An arginine juts from a helix of the target, an Hpt domain-containing protein from Vibrionaceae, with a lysine one turn away on one side and a hydrophobic patch on the other. The binder is a nanobody modelled across this surface. Every structure and outcome here is a computed prediction, with no affinity measurement behind it.

Target sequence: MYVIDEHLFTKATGVTYQSPQGLLFRQIAVRSLQKIEQDIPHSQELTKQLAHKVKGIALSCGMSDIARICSKVESYDRVINAKIAKNILSNKVKVMIQLCES

Starting nanobody: QVQLVESGGGPVEAGGSLRLSCAASGRTSSSLVLAWFRQAPGKEREFLSVLYWSDGTTSIADSVKGRFTMSRDPAKITVYLQMNGLKPEDTAVYYCAAVRNPLRAITQGRPLDYDWGQGTQVTVSS

Structure prediction before any mutation:
Amino acid sequence: MYVIDEHLFTKATGVTYQSPQGLLFRQIAVRSLQKIEQDIPHSQELTKQLAHKVKGIALSCGMSDIARICSKVESYDRVINAKIAKNILSNKVKVMIQLCES
Amino acid sequence: QVQLVESGGGPVEAGGSLRLSCAASGRTSSSLVLAWFRQAPGKEREFLSVLYWSDGTTSIADSVKGRFTMSRDPAKITVYLQMNGLKPEDTAVYYCAAVRNPLRAITQGRPLDYDWGQGTQVTVSS
Repeated sequence: MYVIDEHLFTKATGVTYQSPQGLLFRQIAVRSLQKIEQDIPHSQELTKQLAHKVKGIALSCGMSDIARICSKVESYDRVINAKIAKNILSNKVKVMIQLCES
Repeated sequence: QVQLVESGGGPVEAGGSLRLSCAASGRTSSSLVLAWFRQAPGKEREFLSVLYWSDGTTSIADSVKGRFTMSRDPAKITVYLQMNGLKPEDTAVYYCAAVRNPLRAITQGRPLDYDWGQGTQVTVSS
């Protein structure tokens, strides 16, 4: 089960999770993730770049377990099928949106 | 720095409407994000809405959804908060805020850098 570490959120963003600025931060994060989600199916050559962006957002939002998964997608060797990498990243993006919205 | 000037506040009777304006100038860009907040007496600041200048999309806080809408003037960097069905509990100072390049900060794990307006008072009488 994935959760937001609110202490890490505050450390990364400078505002608390439930604060007005924290809500704005989470809205901006959700919008960014939604745009990335739309790009994943069309982005064979960009999958690592998208994983890097998702990792950054996960770290900012206090989602260290998801950031670790995104780091593996970002740095994978050619052994992993591009379709599998896209599916992993898309799945984690969906989870992150749900967490930021809760 | 982005300079923000709010206007359009004032007294209004319950059930009435007001439109607030926020004019942005200075170091602006197409990646600008503009937001409305408010602070009622003795309360913490509250997030109300956000507009993304790049494509004009908006999001509205649940507390005011259906009564408040955010919009922009595409001819200049100005955003509006249309407030309908006003209630005494909407009495507050309304603040505009701007964030330049928020995607860069978010993906780098850095705090957002906010520019704030001076605020405009809205007073809703019963």

Residues are numbered sequentially along each chain, not by an antibody scheme. Every change is made in the binder, on the running best, which at first is the starting design.

What does Ala35→Tyr + Tyr52→Glu do?

Prediction: The variant is far less likely to bind, by the model, and cannot be placed reliably. Binder Ala35 in CDR1 originally sits against target Leu24, while Tyr52 in CDR2 lies on target Ile28 and Arg31 and hydrogen-bonds to the Gln27 backbone. Crowding at one position or loss of the ring at the other could be responsible.

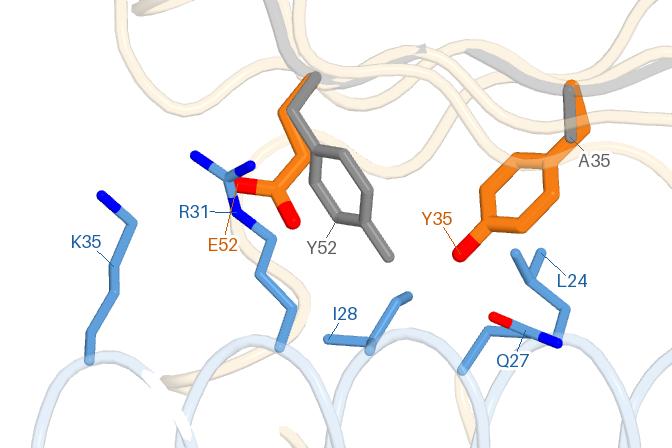
Ala35→Tyr + Tyr52→Glu is laid onto the earlier pose, with old side chains gray, new ones orange, and target Leu24, Gln27, Ile28, Arg31 and Lys35 blue. Here and below, any dashes link polar atoms that lie close in one sampled model; the text follows the consensus of the predictions, so the two can differ.

How does Ser59→Asp in CDR2 fare?

Prediction: Computed affinity stays about level. Aspartate keeps serine's hydrogen bond to target Gln27 and adds packing there, but binder Tyr52 loses its backbone bond and binder Phe47 leaves target Leu23. Serine stays.

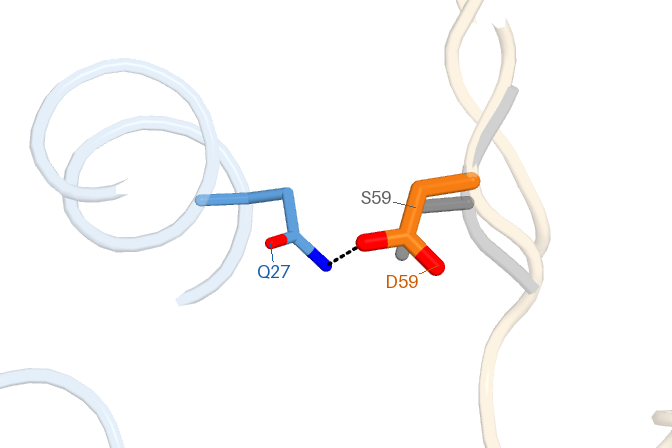
Ser59→Asp is shown beside target Gln27.

What follows from Leu103→Ala in CDR3?

Prediction: Modelled binding is essentially unchanged, and the change is not kept. Either side chain only grazes target Ser32, so leucine's bulk seems to contribute little, although binder Asp55 loses its salt bridge to target Lys35.

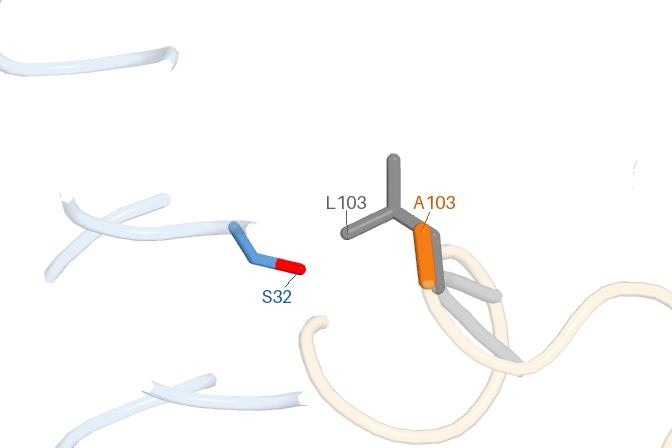
Leu103→Ala is shown beside target Ser32.

What about Tyr52→Trp + Thr57→Arg + Tyr114→His?

Prediction: These changes are predicted to destabilize the complex greatly, and the nanobody shifts its pose. Tryptophan still covers target Ile28 and Arg31, but the new arginine brings a like charge close to Arg31. In CDR3, histidine gives up tyrosine's hold on target Gln21 and Leu24. Repulsion, lost packing and the larger ring may all contribute.

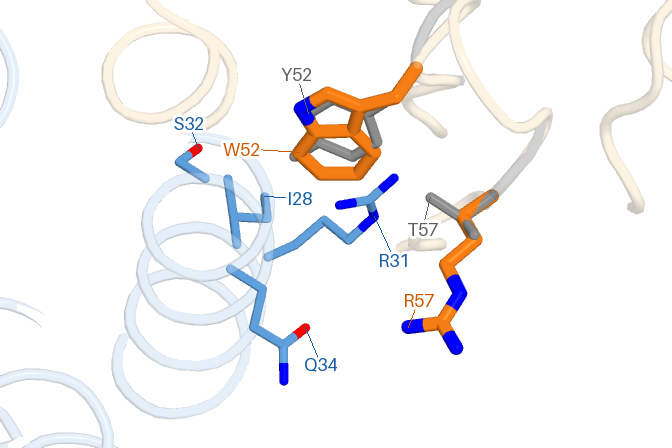
Tyr52→Trp + Thr57→Arg appears near target Ile28 and Arg31, with the old binder laid onto the new pose.

How does the model treat Ala35→Met + Ser59→His + Tyr114→Asn?

Prediction: Predicted affinity falls, and the pose again differs. Histidine rests against target Leu24 and Gln27, but binder positions 35 and 114, which both met Leu24, now lack any steady contact. No single change can be blamed.

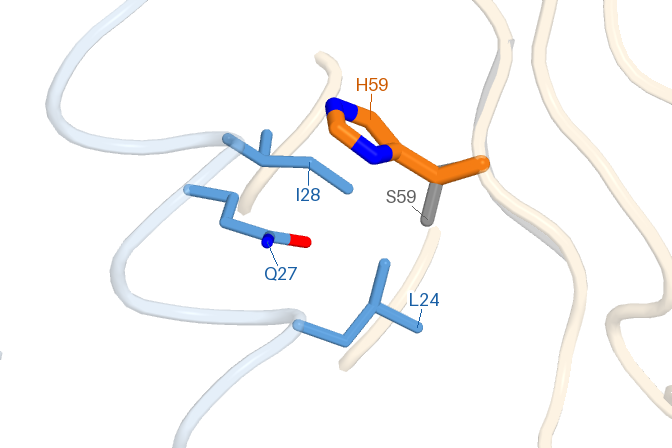
Ser59→His appears with target Leu24, Gln27 and Ile28, with the old binder laid onto the new pose.

What happens with Thr57→Asp in CDR2?

Prediction: The variant is about as likely to bind, by the model, and is not kept. Threonine only brushes target Arg31, whereas aspartate forms a salt bridge with it. The cost of stripping water from the charges may offset their attraction.

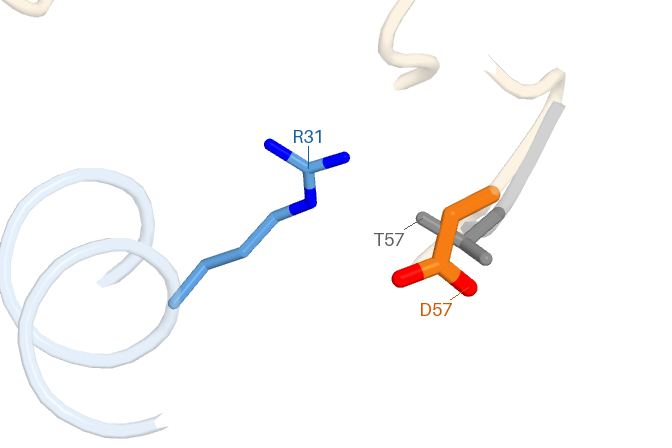
Thr57→Asp is shown with target Arg31.

Where does Pro102→Leu + Leu103→Thr lead?

Prediction: Predicted affinity falls steeply, with no dependable pose. Binder Pro102 contacts target Ile28 in the running best, and its ring may also hold CDR3 in shape. Since position 103 tolerates alanine, the lost proline is the likelier cause, though it is not tested alone.

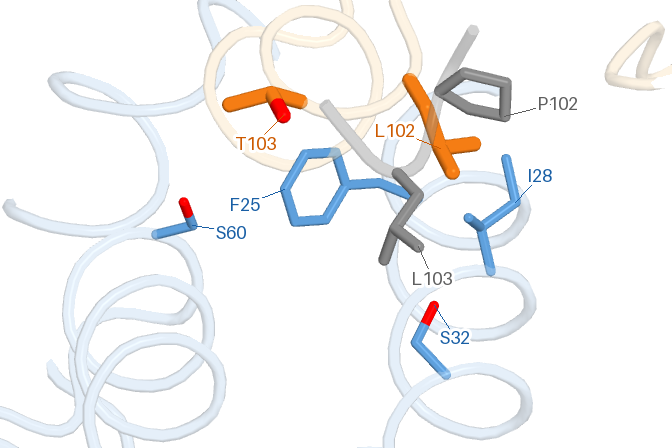
Pro102→Leu + Leu103→Thr is laid onto the earlier pose near target Phe25, Ile28, Ser32 and Ser60.

What comes of Thr57→Asn + Thr107→Asn?

Prediction: The pair is predicted to destabilize the complex severely, leaving its geometry uncertain. Binder Thr57 has little contact to lose, but Thr107 in CDR3 leans on target Lys53 and Ile57. Asparagine lacks threonine's methyl group and may suit that spot poorly.

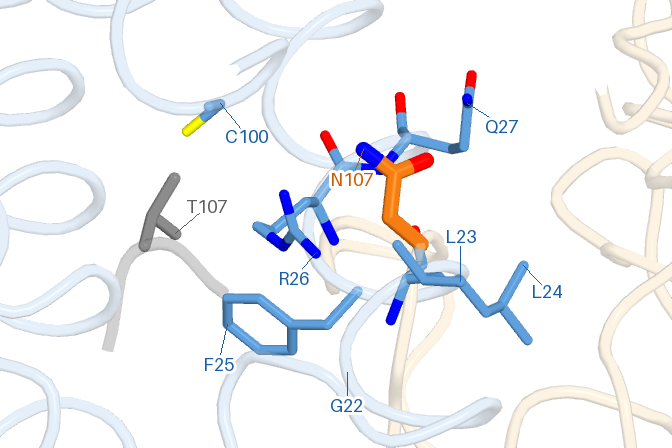
Thr107→Asn is laid onto the earlier pose, with target Gly22 through Gln27 and Cys100 drawn.

What does Tyr52→Lys do alone?

Prediction: Binding becomes much less likely, by the model, and no trustworthy pose emerges. Lysine removes the ring from target Ile28 and would put a positive charge beside target Arg31, both plausible penalties.

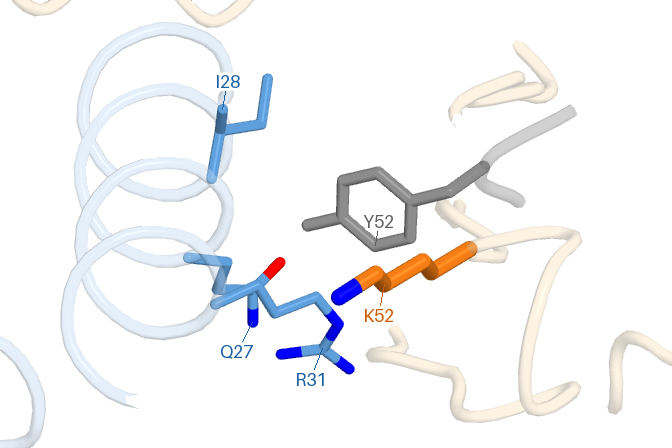
Tyr52→Lys is shown with target Gln27, Ile28 and Arg31.

How about Ser59→Thr + Tyr114→Phe?

Prediction: Computed affinity holds steady, so the running best stands. Threonine loses the hydrogen bond to target Gln27. Phenylalanine loses the one to the target Gln21 backbone but still contacts Gln21 and Leu24. Neither bond appears essential.

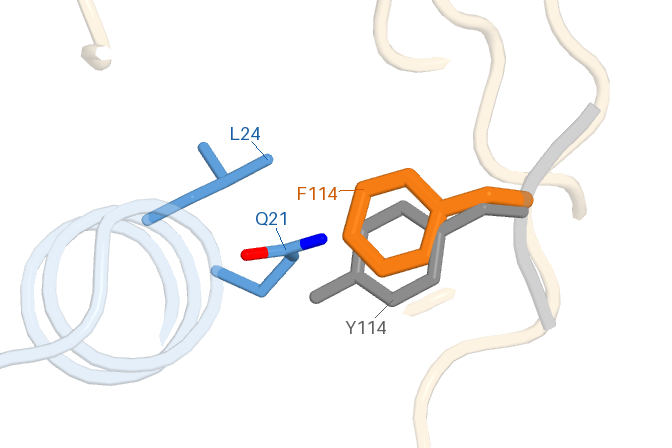
Tyr114→Phe is shown with target Gln21 and Leu24.

What is the effect of Asp55→Gln in CDR2?

Prediction: Predicted affinity falls sharply, and the model cannot settle on a placement. Aspartate forms salt bridges with target Arg31 and Lys35. Neutral glutamine cannot replace them, which suggests that the negative charge matters here.

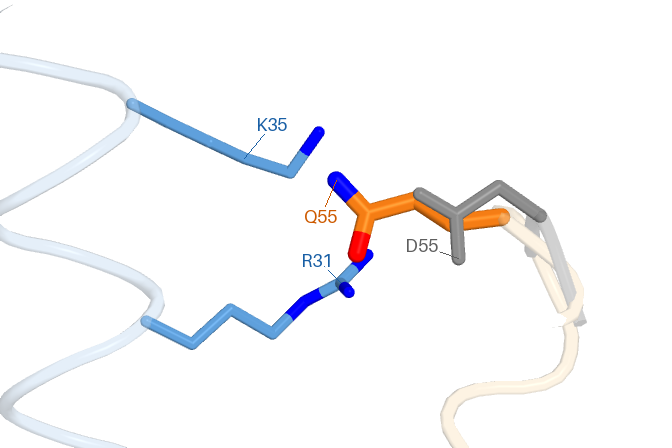
Asp55→Gln is laid onto the earlier pose beside target Arg31 and Lys35.

And Val50→Tyr + Asp55→Ile + Gly109→His?

Prediction: The variant is far less likely to bind, by the model, and its pose is unresolved. Isoleucine removes the same negative charge. Tyrosine may also crowd target Leu24, where valine fits, and histidine may distort the CDR3 backbone where glycine hydrogen-bonds to target Ser60.

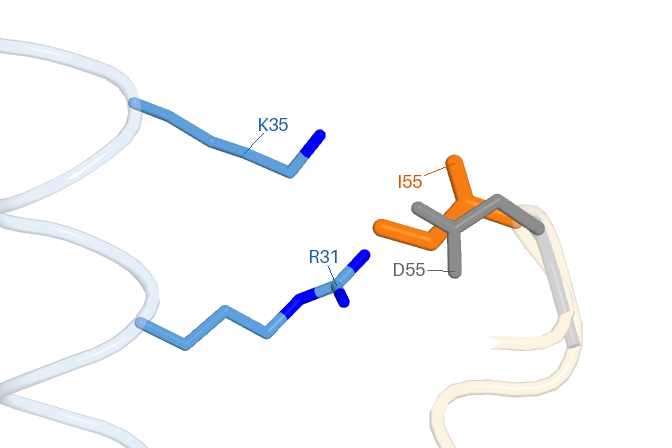
Asp55→Ile is laid onto the earlier pose beside target Arg31 and Lys35.

How does Tyr52→Leu compare?

Prediction: It is predicted to destabilize the complex strongly, with no reliable arrangement. Leucine is hydrophobic but offers no flat face to target Ile28 and Arg31, so hydrophobicity alone seems insufficient.

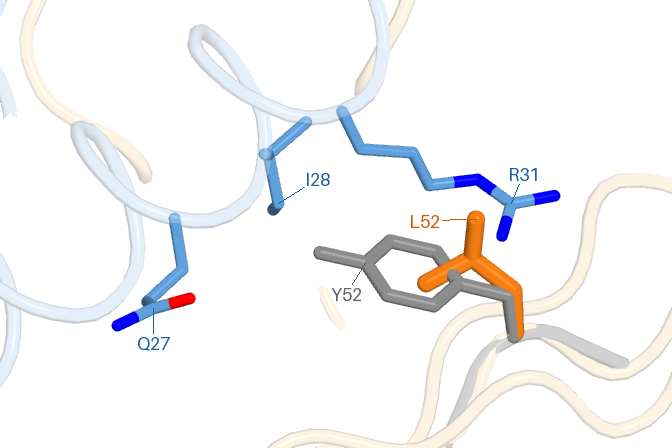
Tyr52→Leu is laid onto the earlier pose near target Gln27, Ile28 and Arg31.

What does Ser59→His do by itself?

Prediction: Predicted affinity rises, and this variant becomes the running best. Histidine keeps the hydrogen bond to target Gln27 and also lies against that residue, while binder Phe47 and Thr107 lose contact with target Gln27 and Lys53, respectively. Aspartate makes similar contacts at position 59 without a gain, so contacts do not fully explain the result. The earlier loss with this histidine probably reflects its companion changes.

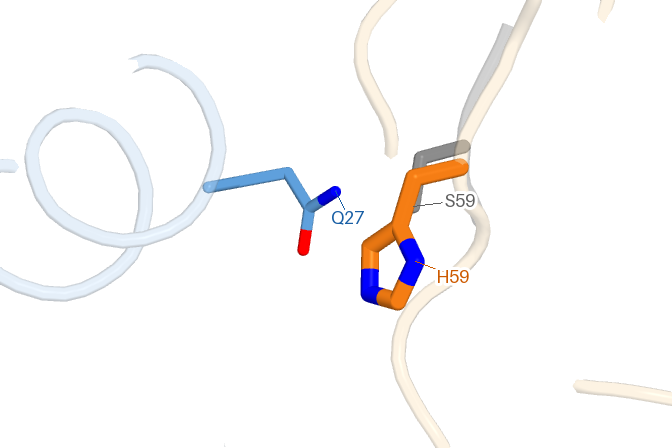
Ser59→His is shown beside target Gln27.

What happens on adding Tyr52→Phe + Ile106→Val?

Prediction: The pair is predicted to stabilize the complex and is carried forward with His59. Phenylalanine keeps a ring on target Ile28 and Arg31, so tyrosine's hydroxyl looks dispensable. In CDR3, valine preserves isoleucine's contacts with target Phe25, Ile28, Ala29 and Ile57, and its backbone bond to Ser60. Binder Leu112 gains contact with target Leu24 and Ile28, while binder Trp116 leaves target Gln21. The loop may settle more snugly, but neither change can take sole credit.

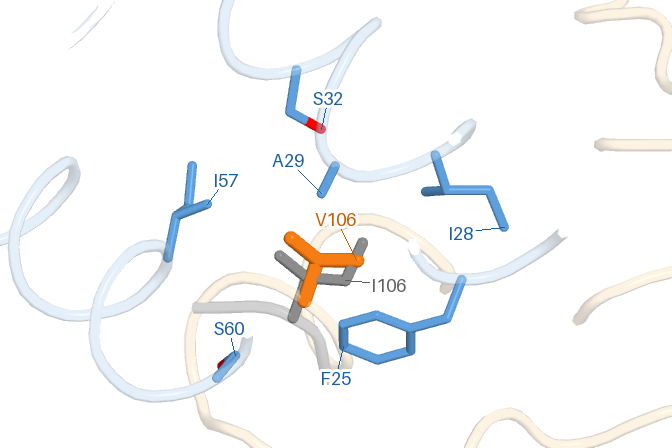
Ile106→Val is shown among target Phe25, Ile28, Ala29, Ile57 and Ser60.

How does Thr57→Glu + Ala105→Leu + Tyr114→Leu fare?

Prediction: This variant is more likely to bind, by the model, and all three changes join the running best. Glutamate forms salt bridges with both target Arg31 and Lys35, where the shorter aspartate reaches only Arg31. Binder Leu105 presses on target Phe25 and Ile28, a surface alanine hardly reaches. Binder Leu114 keeps target Leu24 but releases Gln21.

Nearby, binder Leu112 trades target Leu24 for Gln21 and gains a backbone hydrogen bond with target Thr13, while binder Pro102 and Pro111 loosen their contacts. Charge pairing and added hydrophobic contact could both help.

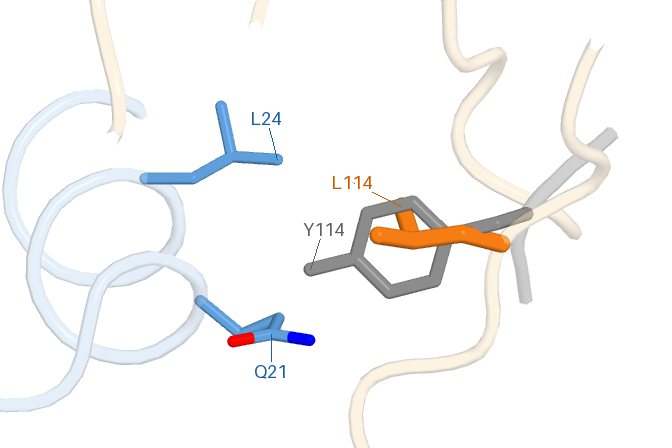
Tyr114→Leu is shown with target Gln21 and Leu24.

What about Phe52→Trp + Leu105→Ser + Pro111→Lys?

Prediction: Predicted affinity falls, and the running best stays. Tryptophan keeps the ring contacts and adds target Gln27, but serine gives up leucine's packing against target Phe25 and Ile28. Lysine, like proline, only skims target Ala12 and Thr13. Binder Leu112 loses its backbone bond and binder Leu114 leaves target Leu24, although some other CDR3 packing returns. The lost leucine or the oversized ring may be the cause.

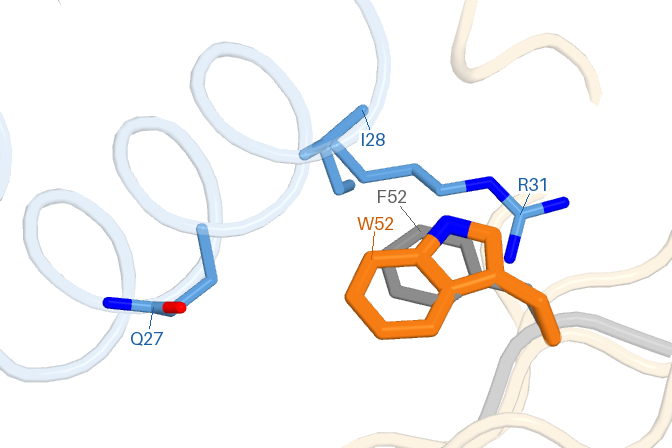
Phe52→Trp is shown with target Gln27, Ile28 and Arg31.

The overall best carries Tyr52→Phe + Thr57→Glu + Ser59→His + Ala105→Leu + Ile106→Val + Tyr114→Leu. By the model, it is far more likely to bind than the starting design, and its interface is predicted with confidence.

Final nanobody: QVQLVESGGGPVEAGGSLRLSCAASGRTSSSLVLAWFRQAPGKEREFLSVLFWSDGETHIADSVKGRFTMSRDPAKITVYLQMNGLKPEDTAVYYCAAVRNPLRLVTQGRPLDLDWGQGTQVTVSS

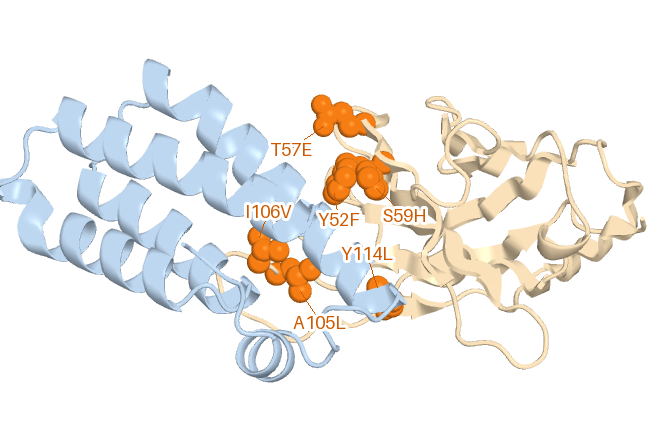
The whole final complex shows the target in pale blue and the binder in pale orange, with side chains that differ from the start as orange spheres.

Against this target, the predictions favor a binder with acidic side chains facing target Arg31 and Lys35: aspartate at 55 above all, with glutamate at 57 as a plausible partner. They favor a six-membered aromatic ring at binder position 52, over target Ile28 and Arg31, and histidine at 59, against target Gln27.

On the hydrophobic patch, the favored design sets aliphatic side chains at binder positions 105 and 106 against target Phe25 and Ile28. It surrounds target Leu24 with binder Ala35, Phe37, Phe47, Val50 and Leu114, and keeps backbone hydrogen bonds from binder Val106 and Gly109 to target Ser60.

The predictions argue most directly against removing the binder's ring at 52 or its charge at 55. Less certainly, because these changes come only in groups, they disfavor bulk at 35, 50 and 109, tryptophan at 52, positive charge at 57, small or polar replacements at 105 and 114, and the loss of binder Pro102 or Thr107.